Fitting an antibody to a Mesorhizobium DUF2958 protein

The starting design is an antibody Fv, a pair of heavy-chain and light-chain variable domains, set against a DUF2958 domain-containing protein from Mesorhizobium.

Target sequence: MIPIAQMEKLLENGRASAERGRSLDHFPVVRIISLDTGSEWLLSERSPHNDMLAFGAFFPGDGSVPLMGWVSIPGLIYNRSRAGRLLDFDPDYRPSKPIGAIAPEVRFVGEIPSKP

Starting design: VH: QVQLQHSGGGLEQPGGSLRISCAASGFTVRDYAMSWVRQAPGKGLQWVSTILADSGSTHYADSVRGRFTVSRDTSKNMVYLQMNSLRVEDTALYYCVKGDGQKFFWGQGTLVTVSS VL: DIQMTQSPATLSVSPGETVTLSCRASQSVGYLLAWYRHKAGQAPMILVSGASYRHSGAPARFSGSGYGTEFTLTITSLQSEDFAVYYCLQYEDDPWTFGQGTKVEVK

Modelled complex:
Amino acid sequence: MIPIAQMEKLLENGRASAERGRSLDHFPVVRIISLDTGSEWLLSERSPHNDMLAFGAFFPGDGSVPLMGWVSIPGLIYNRSRAGRLLDFDPDYRPSKPIGAIAPEVRFVGEIPSKP
Amino acid sequence: QVQLQHSGGGLEQPGGSLRISCAASGFTVRDYAMSWVRQAPGKGLQWVSTILADSGSTHYADSVRGRFTVSRDTSKNMVYLQMNSLRVEDTALYYCVKGDGQKFFWGQGTLVTVSS
Amino acid sequence: DIQMTQSPATLSVSPGETVTLSCRASQSVGYLLAWYRHKAGQAPMILVSGASYRHSGAPARFSGSGYGTEFTLTITSLQSEDFAVYYCLQYEDDPWTFGQGTKVEVK
């Protein structure tokens, strides 16, 4: 689903953030879309301490306030196959600005949804 | 449970030396950026130094560069600040701070007084 | 170095009021902005980081917002322990820099 190059870039960003002791305002790397709900994930890091966790922004399909936090990568991939809901990796995603600039009104939480 | 316990504060003369310590529990100091922040009497907070996660690279405020050394002992889970060539202006309450993504954990502080 | 400017310098208010404190950075710090409360004789208490992430030990009446160069901390229904000095801190770049503080005092 997610190309190895993007998975490695997520980890590179996560290592930079972990070394600094803070989640830096990286450009997002991966965009995932729910075709069922219109929900969207922009992922910017993978944790070097648990490489199944990604950090990013979640945009609810209902237009409510975006959330920023951690999410299970297997959780995102798994939802594509189980509930008839399609979570698609966007192969053409080209970010133009840091993740915080894309969602300046984001609310930080500990964990963002892995289900749309 | 993250805990940061300070020790080593006290009274010293200008030109003297002192080492202050921060004992960490509930996490491994090597895995996080650890910082020293101080507050002089009647003044605001001032960042002093940081030792980065993993690499152990060190960074210092200009006012202490060349005089202070931050270090850690991973076997004892300790962070140290060696303060040499002390000045009256270094009089402050010194805090050890753990960085963790979007979270910061502060110790209780230890008082360093420099006077003749 | 990134300069942090807080306003107002002093705010005289009554208990139960809602107040908004401001912090401006000399250049963009993204969302890498924290707020602390400092009460005399106590360690600084972190309230907010990441501009809007309220720490678990911070009372729910505190909320932060902002991105880039302009940030606010809102305190609803002020309590007696809230009469203190509040600082913002940028941690986007080294050195970390702090605002000069806003003193919230009883009217």

Numbering runs sequentially along each chain, without an antibody numbering scheme. All structures and binding effects here are computational predictions, with no experiments behind them.

The antibody sits over the target's E19 to D25 stretch, where a helix gives way to a loop. Heavy-chain CDR-H2 holds target E19, CDR-H3 runs along G21 and S23, and light-chain D94 forms a salt bridge with target R22. Light-chain Y31, Y53 and Y67 reach a second patch, from target G100 to F108. Each variant is built on the best design so far, the incumbent, and compared with it.

1. What does heavy-chain G56S do? Predicted binding is stronger, and this variant becomes the incumbent. Neither glycine nor serine at this CDR-H2 position makes a lasting target contact. However, the neighboring D54 and S55 backbones gain hydrogen bonds to target E19, so serine may help by settling the loop. The gain comes despite D54 nearing the like-charged E19 and light-chain S52 losing its bond to target V106.

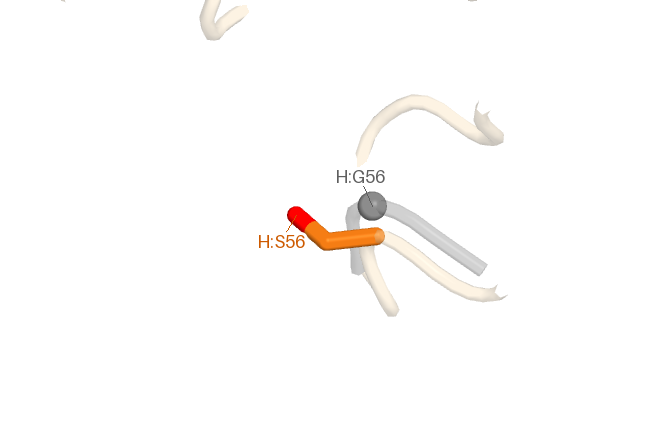
Heavy-chain G56S has no target residue near enough to draw; close-ups show old side chains in gray, new ones in orange and target residues in blue. Dashes in these pictures mark polar contacts in a single prediction; the text goes by what most predictions agree on, which may be fewer bonds.

2. How do heavy-chain G101S and light-chain L32H and S52G fare together? They are predicted to bind much worse. In the incumbent, G101 bonds backbone to backbone with target S23, L32 rests against target R22 and L24, and S52 grazes the V106 to F108 stretch. The variant cannot be placed reliably, leaving no new contacts to interpret.

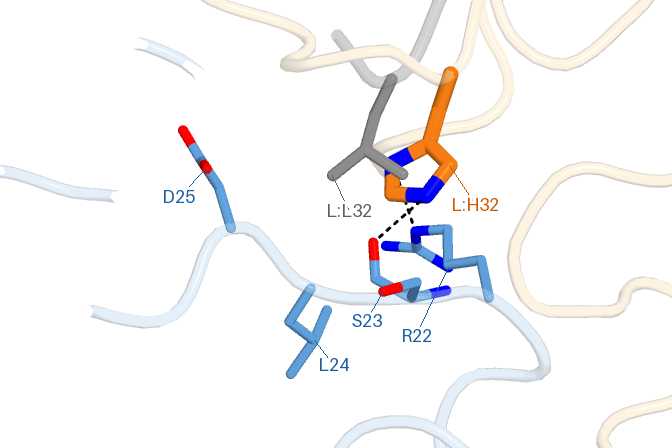
Light-chain L32H is shown with target R22, S23, L24 and D25.

3. What about heavy-chain S55H with light-chain Y91W? The pair comes out far behind in the prediction, with an uncertain binding position. S55 had hydrogen-bonded to target E19, while Y91 lay against target R22 and bonded to it through its backbone. Both replacements add bulk, which could crowd either site.

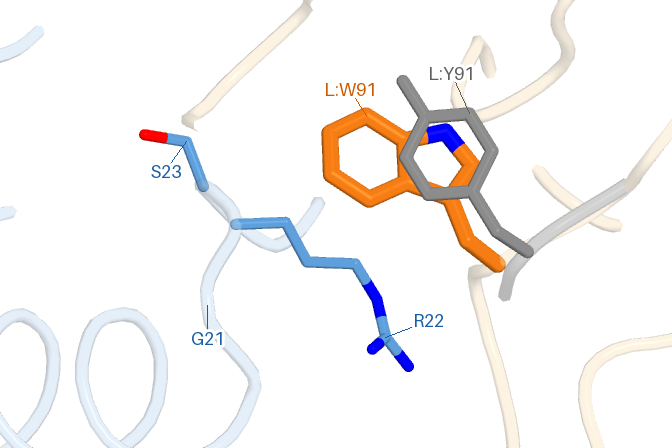
Light-chain Y91W appears beside target G21, R22 and S23.

4. Next, what of heavy-chain D31G and S55V with light-chain Y31D? The predicted effect is strongly negative, and no dependable complex emerges. D31 only brushed target H49, but valine lacks the hydroxyl S55 offered target E19. Light-chain aspartate also removes a ring from target M68 and F108 and brings negative charge near D25. Either loss could matter.

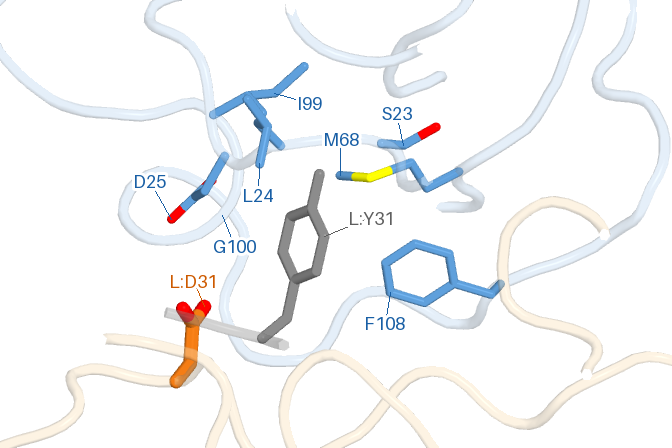
Light-chain Y31D is laid onto the earlier pose, near target D25, M68 and F108.

5. What happens with heavy-chain D31Q, A53E and D54R? Predicted binding is much weaker. A53 and D54 had both bonded to target E19 through their backbones. Arginine at 54 would relieve a like-charge pairing, but glutamate at 53 could create another. With the variant's placement unresolved, this remains conjecture.

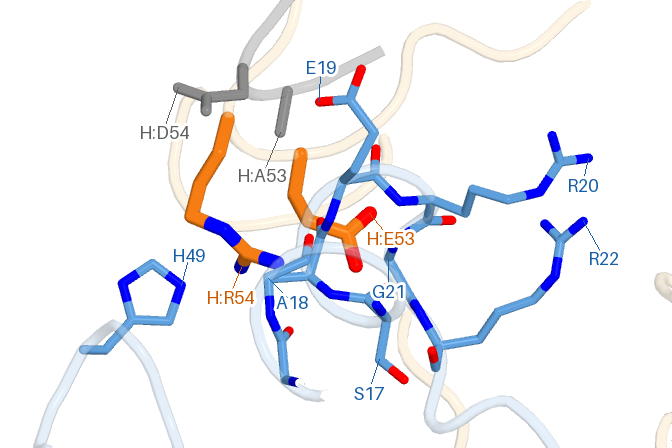
Heavy-chain A53E and D54R are overlaid on the earlier pose, around target A18, E19 and R20.

6. How does heavy-chain Q102E do with light-chain Y31F? This variant comes out ahead in the prediction and is the new incumbent. Position 102 lies against target F108 before and after. Phenylalanine gives up tyrosine's hydrogen bonds to the target S23 and L24 backbone and its M68 contact, but still lies against S23 to D25, G100 and F108. Light-chain S52 gains a bond to the F108 backbone. The hydroxyl seems dispensable here, though neither replacement is tested alone.

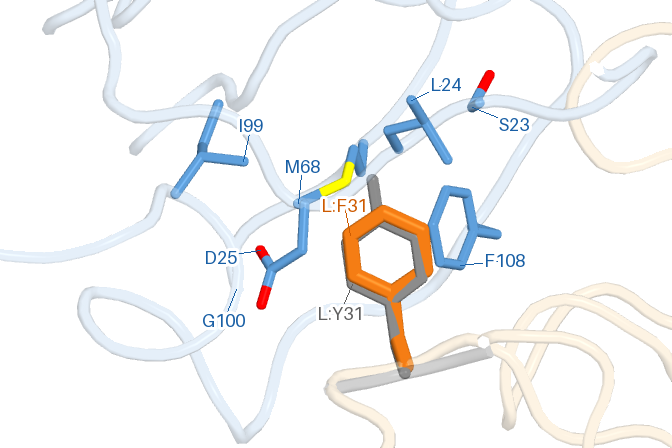
Light-chain Y31F is shown among target S23, L24, D25, M68, G100 and F108.

7. What follows from heavy-chain D54P with light-chain L32Y and Y91N? The design is predicted to bind far worse and has no trustworthy placement. Proline lacks the backbone NH that D54 could donate to target E19. The light-chain replacements also reshape the surface holding target R22, enlarging one side chain and shrinking the other.

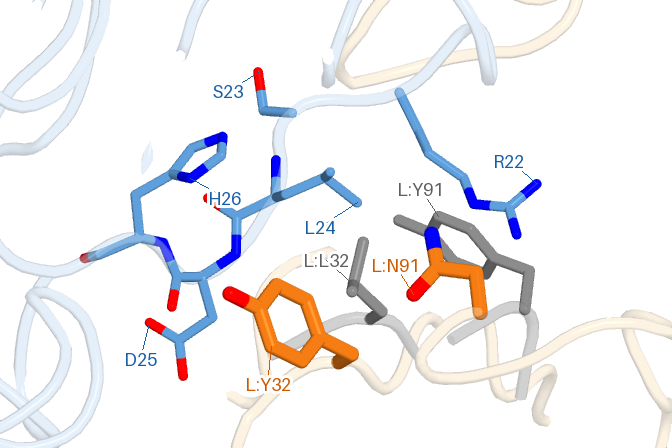
Light-chain L32Y and Y91N are laid onto the earlier pose, beside target R22, S23 and L24.

8. And heavy-chain L52F with light-chain S52G and Y91T? The predicted effect is sharply negative, with the docking left uncertain. L52 had packed against target E19 and R20, S52 had bonded to the target V106 and F108 backbone, and Y91 had supported target R22. Separate parts of the interface change at once, so the cause is unclear.

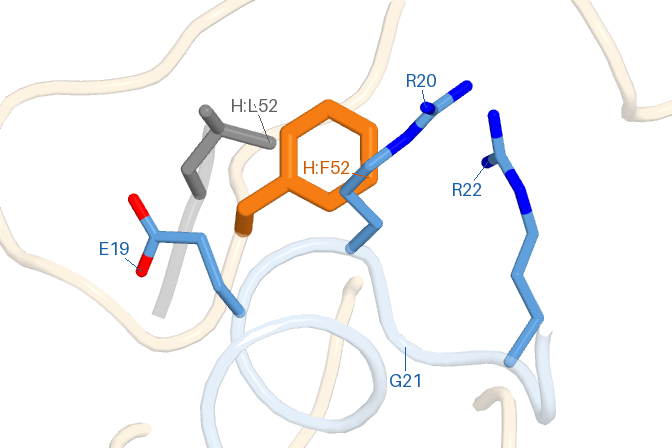
Heavy-chain L52F is superimposed on the earlier pose, near target E19, R20 and G21.

9. What does heavy-chain G99Y do alongside light-chain S52G? Predicted binding is far weaker, and the complex is poorly defined. G99 only skimmed target G21, but its spot in CDR-H3 may have no room for a ring. Light-chain glycine, meanwhile, removes the hydroxyl that bonded to the target backbone around F108.

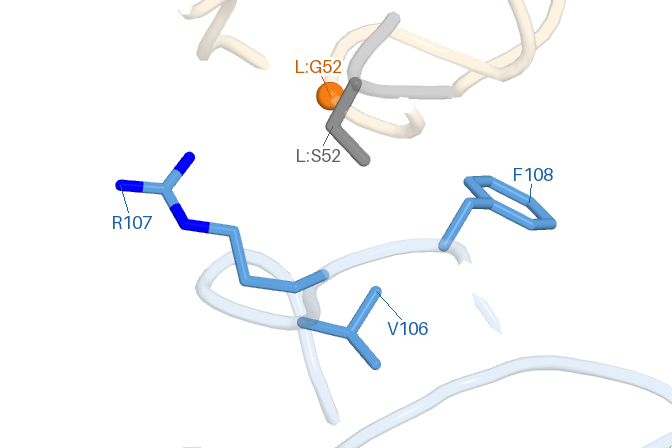
Light-chain S52G is placed on the earlier pose, next to target V106, R107 and F108.

10. What about heavy-chain D100H alone? It falls far behind in the prediction. Histidine keeps the backbone bond to target G21, yet contacts vanish elsewhere: heavy-chain Y32 with target H49, light-chain L32 with R22, and light-chain S52 with the F108 backbone. Aspartate may help hold CDR-H3 in a shape that seats both chains.

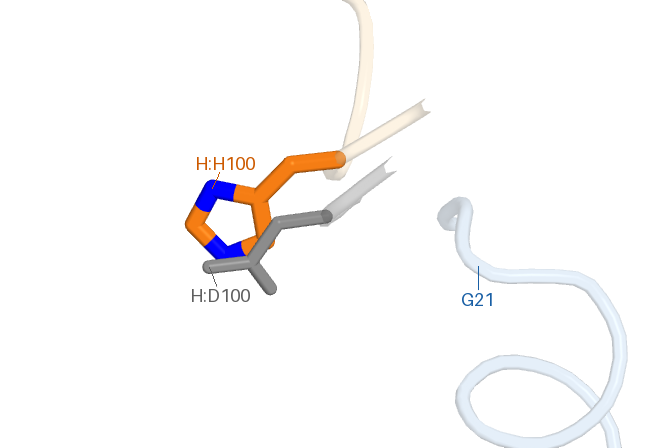
Heavy-chain D100H is shown with target G21.

11. How does heavy-chain D100L fare with light-chain G50R? The pair is predicted to bind much worse, without a reliable placement. Leucine removes the aspartate at the G21-binding position, as histidine did. Arginine also puts a long, charged side chain where glycine only grazed target F108, so either could be responsible.

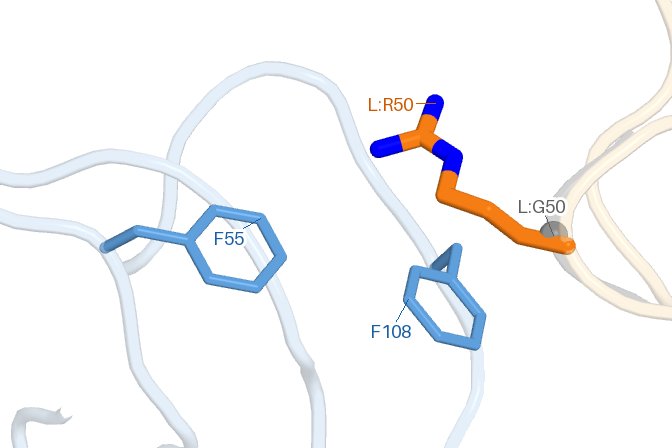
Light-chain G50R appears near target F55 and F108.

12. What comes of heavy-chain L52I, G99E and G101R? The predicted effect is strongly negative, although the new contacts look attractive. E99 forms a salt bridge with target R22. R101 forms one with target E45, touches W70 and bonds to G21 and S23. However, I52 lacks leucine's contact with target R20, D54 loses its bond to E19, and Y32 leaves H49. Added salt bridges do not guarantee a better overall fit.

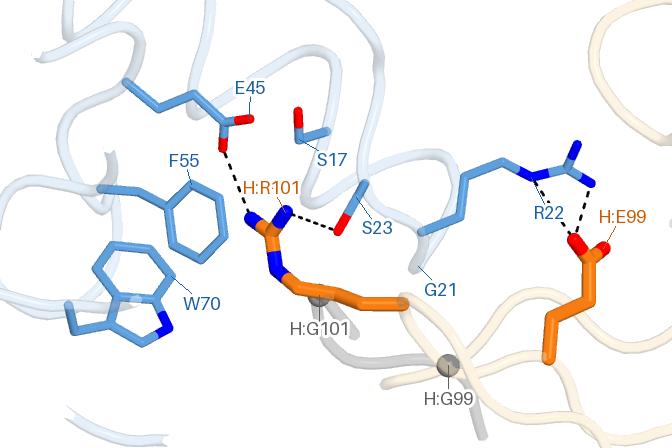
Heavy-chain G101R and G99E are shown with target R22, S23, E45 and W70.

13. What if light-chain F31Y is paired with Y91R? Predicted binding is much weaker, and the pose is doubtful. F31Y restores the starting tyrosine beside target S23 to D25. Y91R trades the ring against target R22 for a positive charge, which could repel it, though Y91R is never tested alone.

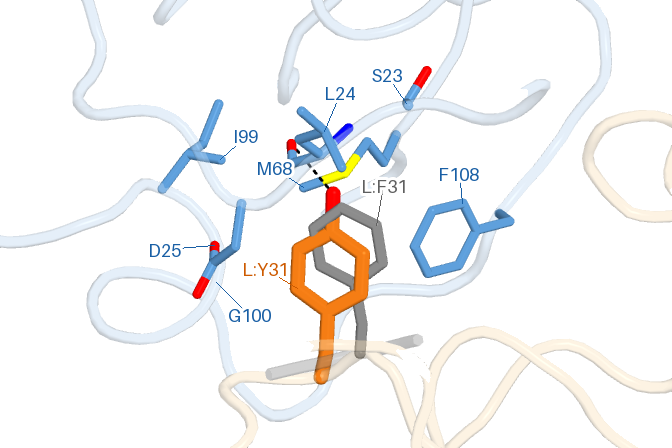
Light-chain F31Y is drawn with target S23, L24, D25 and F108.

14. How do heavy-chain L52I and light-chain G50Q perform? They come out far behind in the prediction. Q50 now packs against target F108, and heavy-chain G101 gains a backbone bond with G21. But heavy-chain I52 and A33 lose target R20, D54 loses its E19 bond, and Y32 loses H49. Similar losses in variant 12 suggest that isoleucine's branching unsettles CDR-H2.

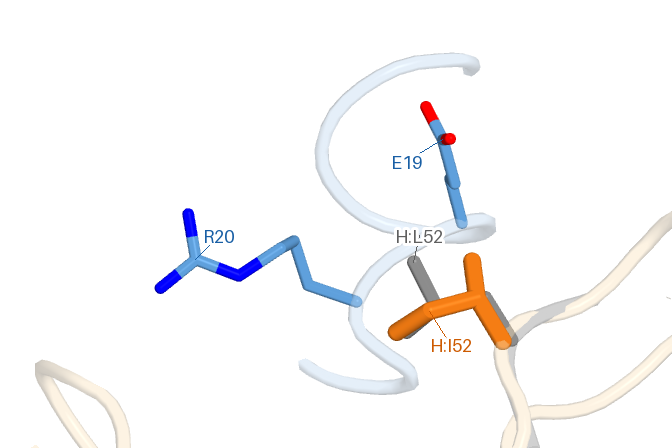
Heavy-chain L52I sits beside target E19 and R20.

15. What about heavy-chain L52T with A53N? This variant is predicted to bind far worse, with no clear binding position. Both original residues packed against target E19, and L52 also reached R20. Polar replacements may fit poorly against the hydrocarbon parts of those side chains.

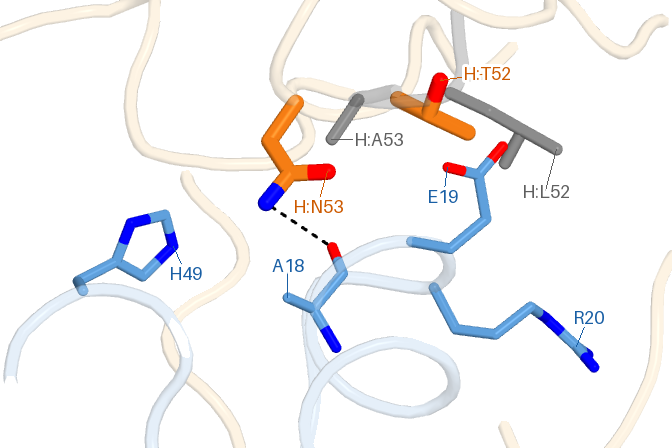
Heavy-chain A53N and L52T are shown near target A18, E19, R20 and H49.

16. What do heavy-chain G101Q and light-chain L32N and E92D do together? The predicted effect is positive, making this the incumbent. Q101 exchanges glycine's backbone bond with target S23 for a hydrogen bond to E45 and packing against F55 and W70. N32 stays against target R22 and bonds to the S23 backbone, perhaps compensating. The backbone bond from position 92 moves from target R20 to R22, while light-chain F31 shifts from S23 to D25 toward M68. Reaching this extra surface plausibly helps, but the replacements share the credit.

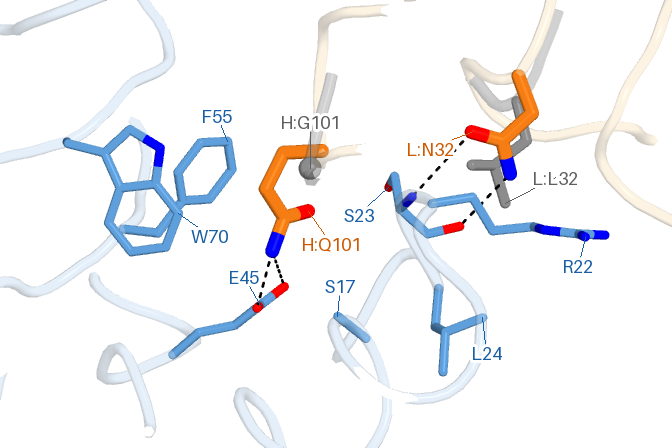
Heavy-chain G101Q and light-chain L32N are shown with target R22, S23, E45, F55 and W70.

17. How do heavy-chain G99A and E102D fare with light-chain F31Y? Predicted binding is far weaker. A99 still just grazes target G21, D102 still meets F108, and Y31 keeps its packing while adding a bond to the target A103 backbone. Heavy-chain D100, however, loses its backbone bond with G21. CDR-H3 may be distorted, though so small a contact change hardly explains the drop.

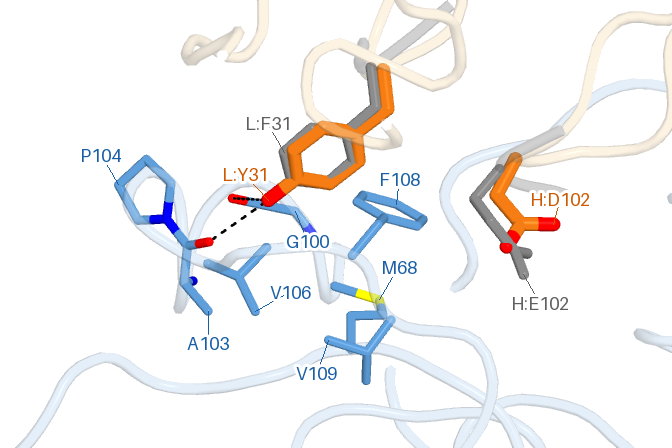
Light-chain F31Y and heavy-chain E102D appear with target M68, A103, V106 and F108.

The best design is variant 16, carrying heavy-chain G56S, G101Q and Q102E and light-chain Y31F, L32N and E92D. It is predicted to bind far better than the start, with a confidently modelled interface.

Final design: VH: QVQLQHSGGGLEQPGGSLRISCAASGFTVRDYAMSWVRQAPGKGLQWVSTILADSSSTHYADSVRGRFTVSRDTSKNMVYLQMNSLRVEDTALYYCVKGDQEKFFWGQGTLVTVSS VL: DIQMTQSPATLSVSPGETVTLSCRASQSVGFNLAWYRHKAGQAPMILVSGASYRHSGAPARFSGSGYGTEFTLTITSLQSEDFAVYYCLQYDDDPWTFGQGTKVEVK

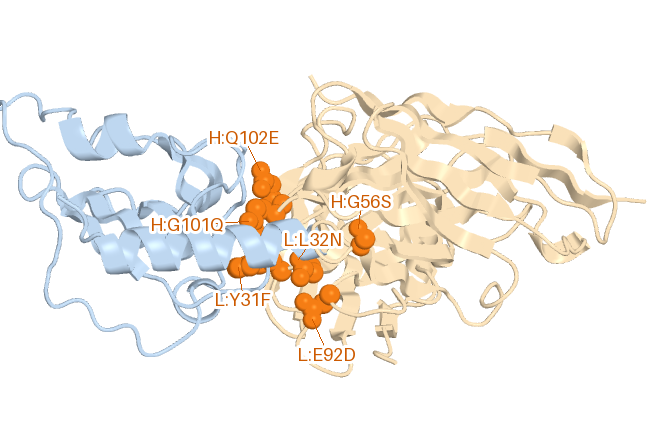
The final complex shows the target in pale blue and the binder in pale orange, with side chains that differ from the start as orange spheres.

So what does this target want? The predictions favor a close grip on its E19 to S23 stretch. On the heavy-chain side, that means leucine at 52, small residues at 53 and 55, and serine at 56 around target E19, plus aspartate at 100, whose backbone meets G21. Target R22 is held by light-chain Y91's ring, D92's backbone and D94's negative charge, with polar N32 bonding to S23.

Around that core, the favored design has a long, neutral amide at heavy-chain 101 reaching target E45, F55 and W70. Light-chain F31 and Y53 supply rings against target F108, with heavy-chain E102 alongside and light-chain S52 bonding to its backbone. Light-chain framework Y67 spans target D25 and G100 to P104.

The clearest thing to avoid is histidine at heavy-chain 100. The predictions also discourage replacing heavy-chain L52, S55 or G99, or light-chain G50, S52 or Y91, though those replacements were only tried in combination. New contacts are worth little in these models when the existing hold on target E19 and G21 slips.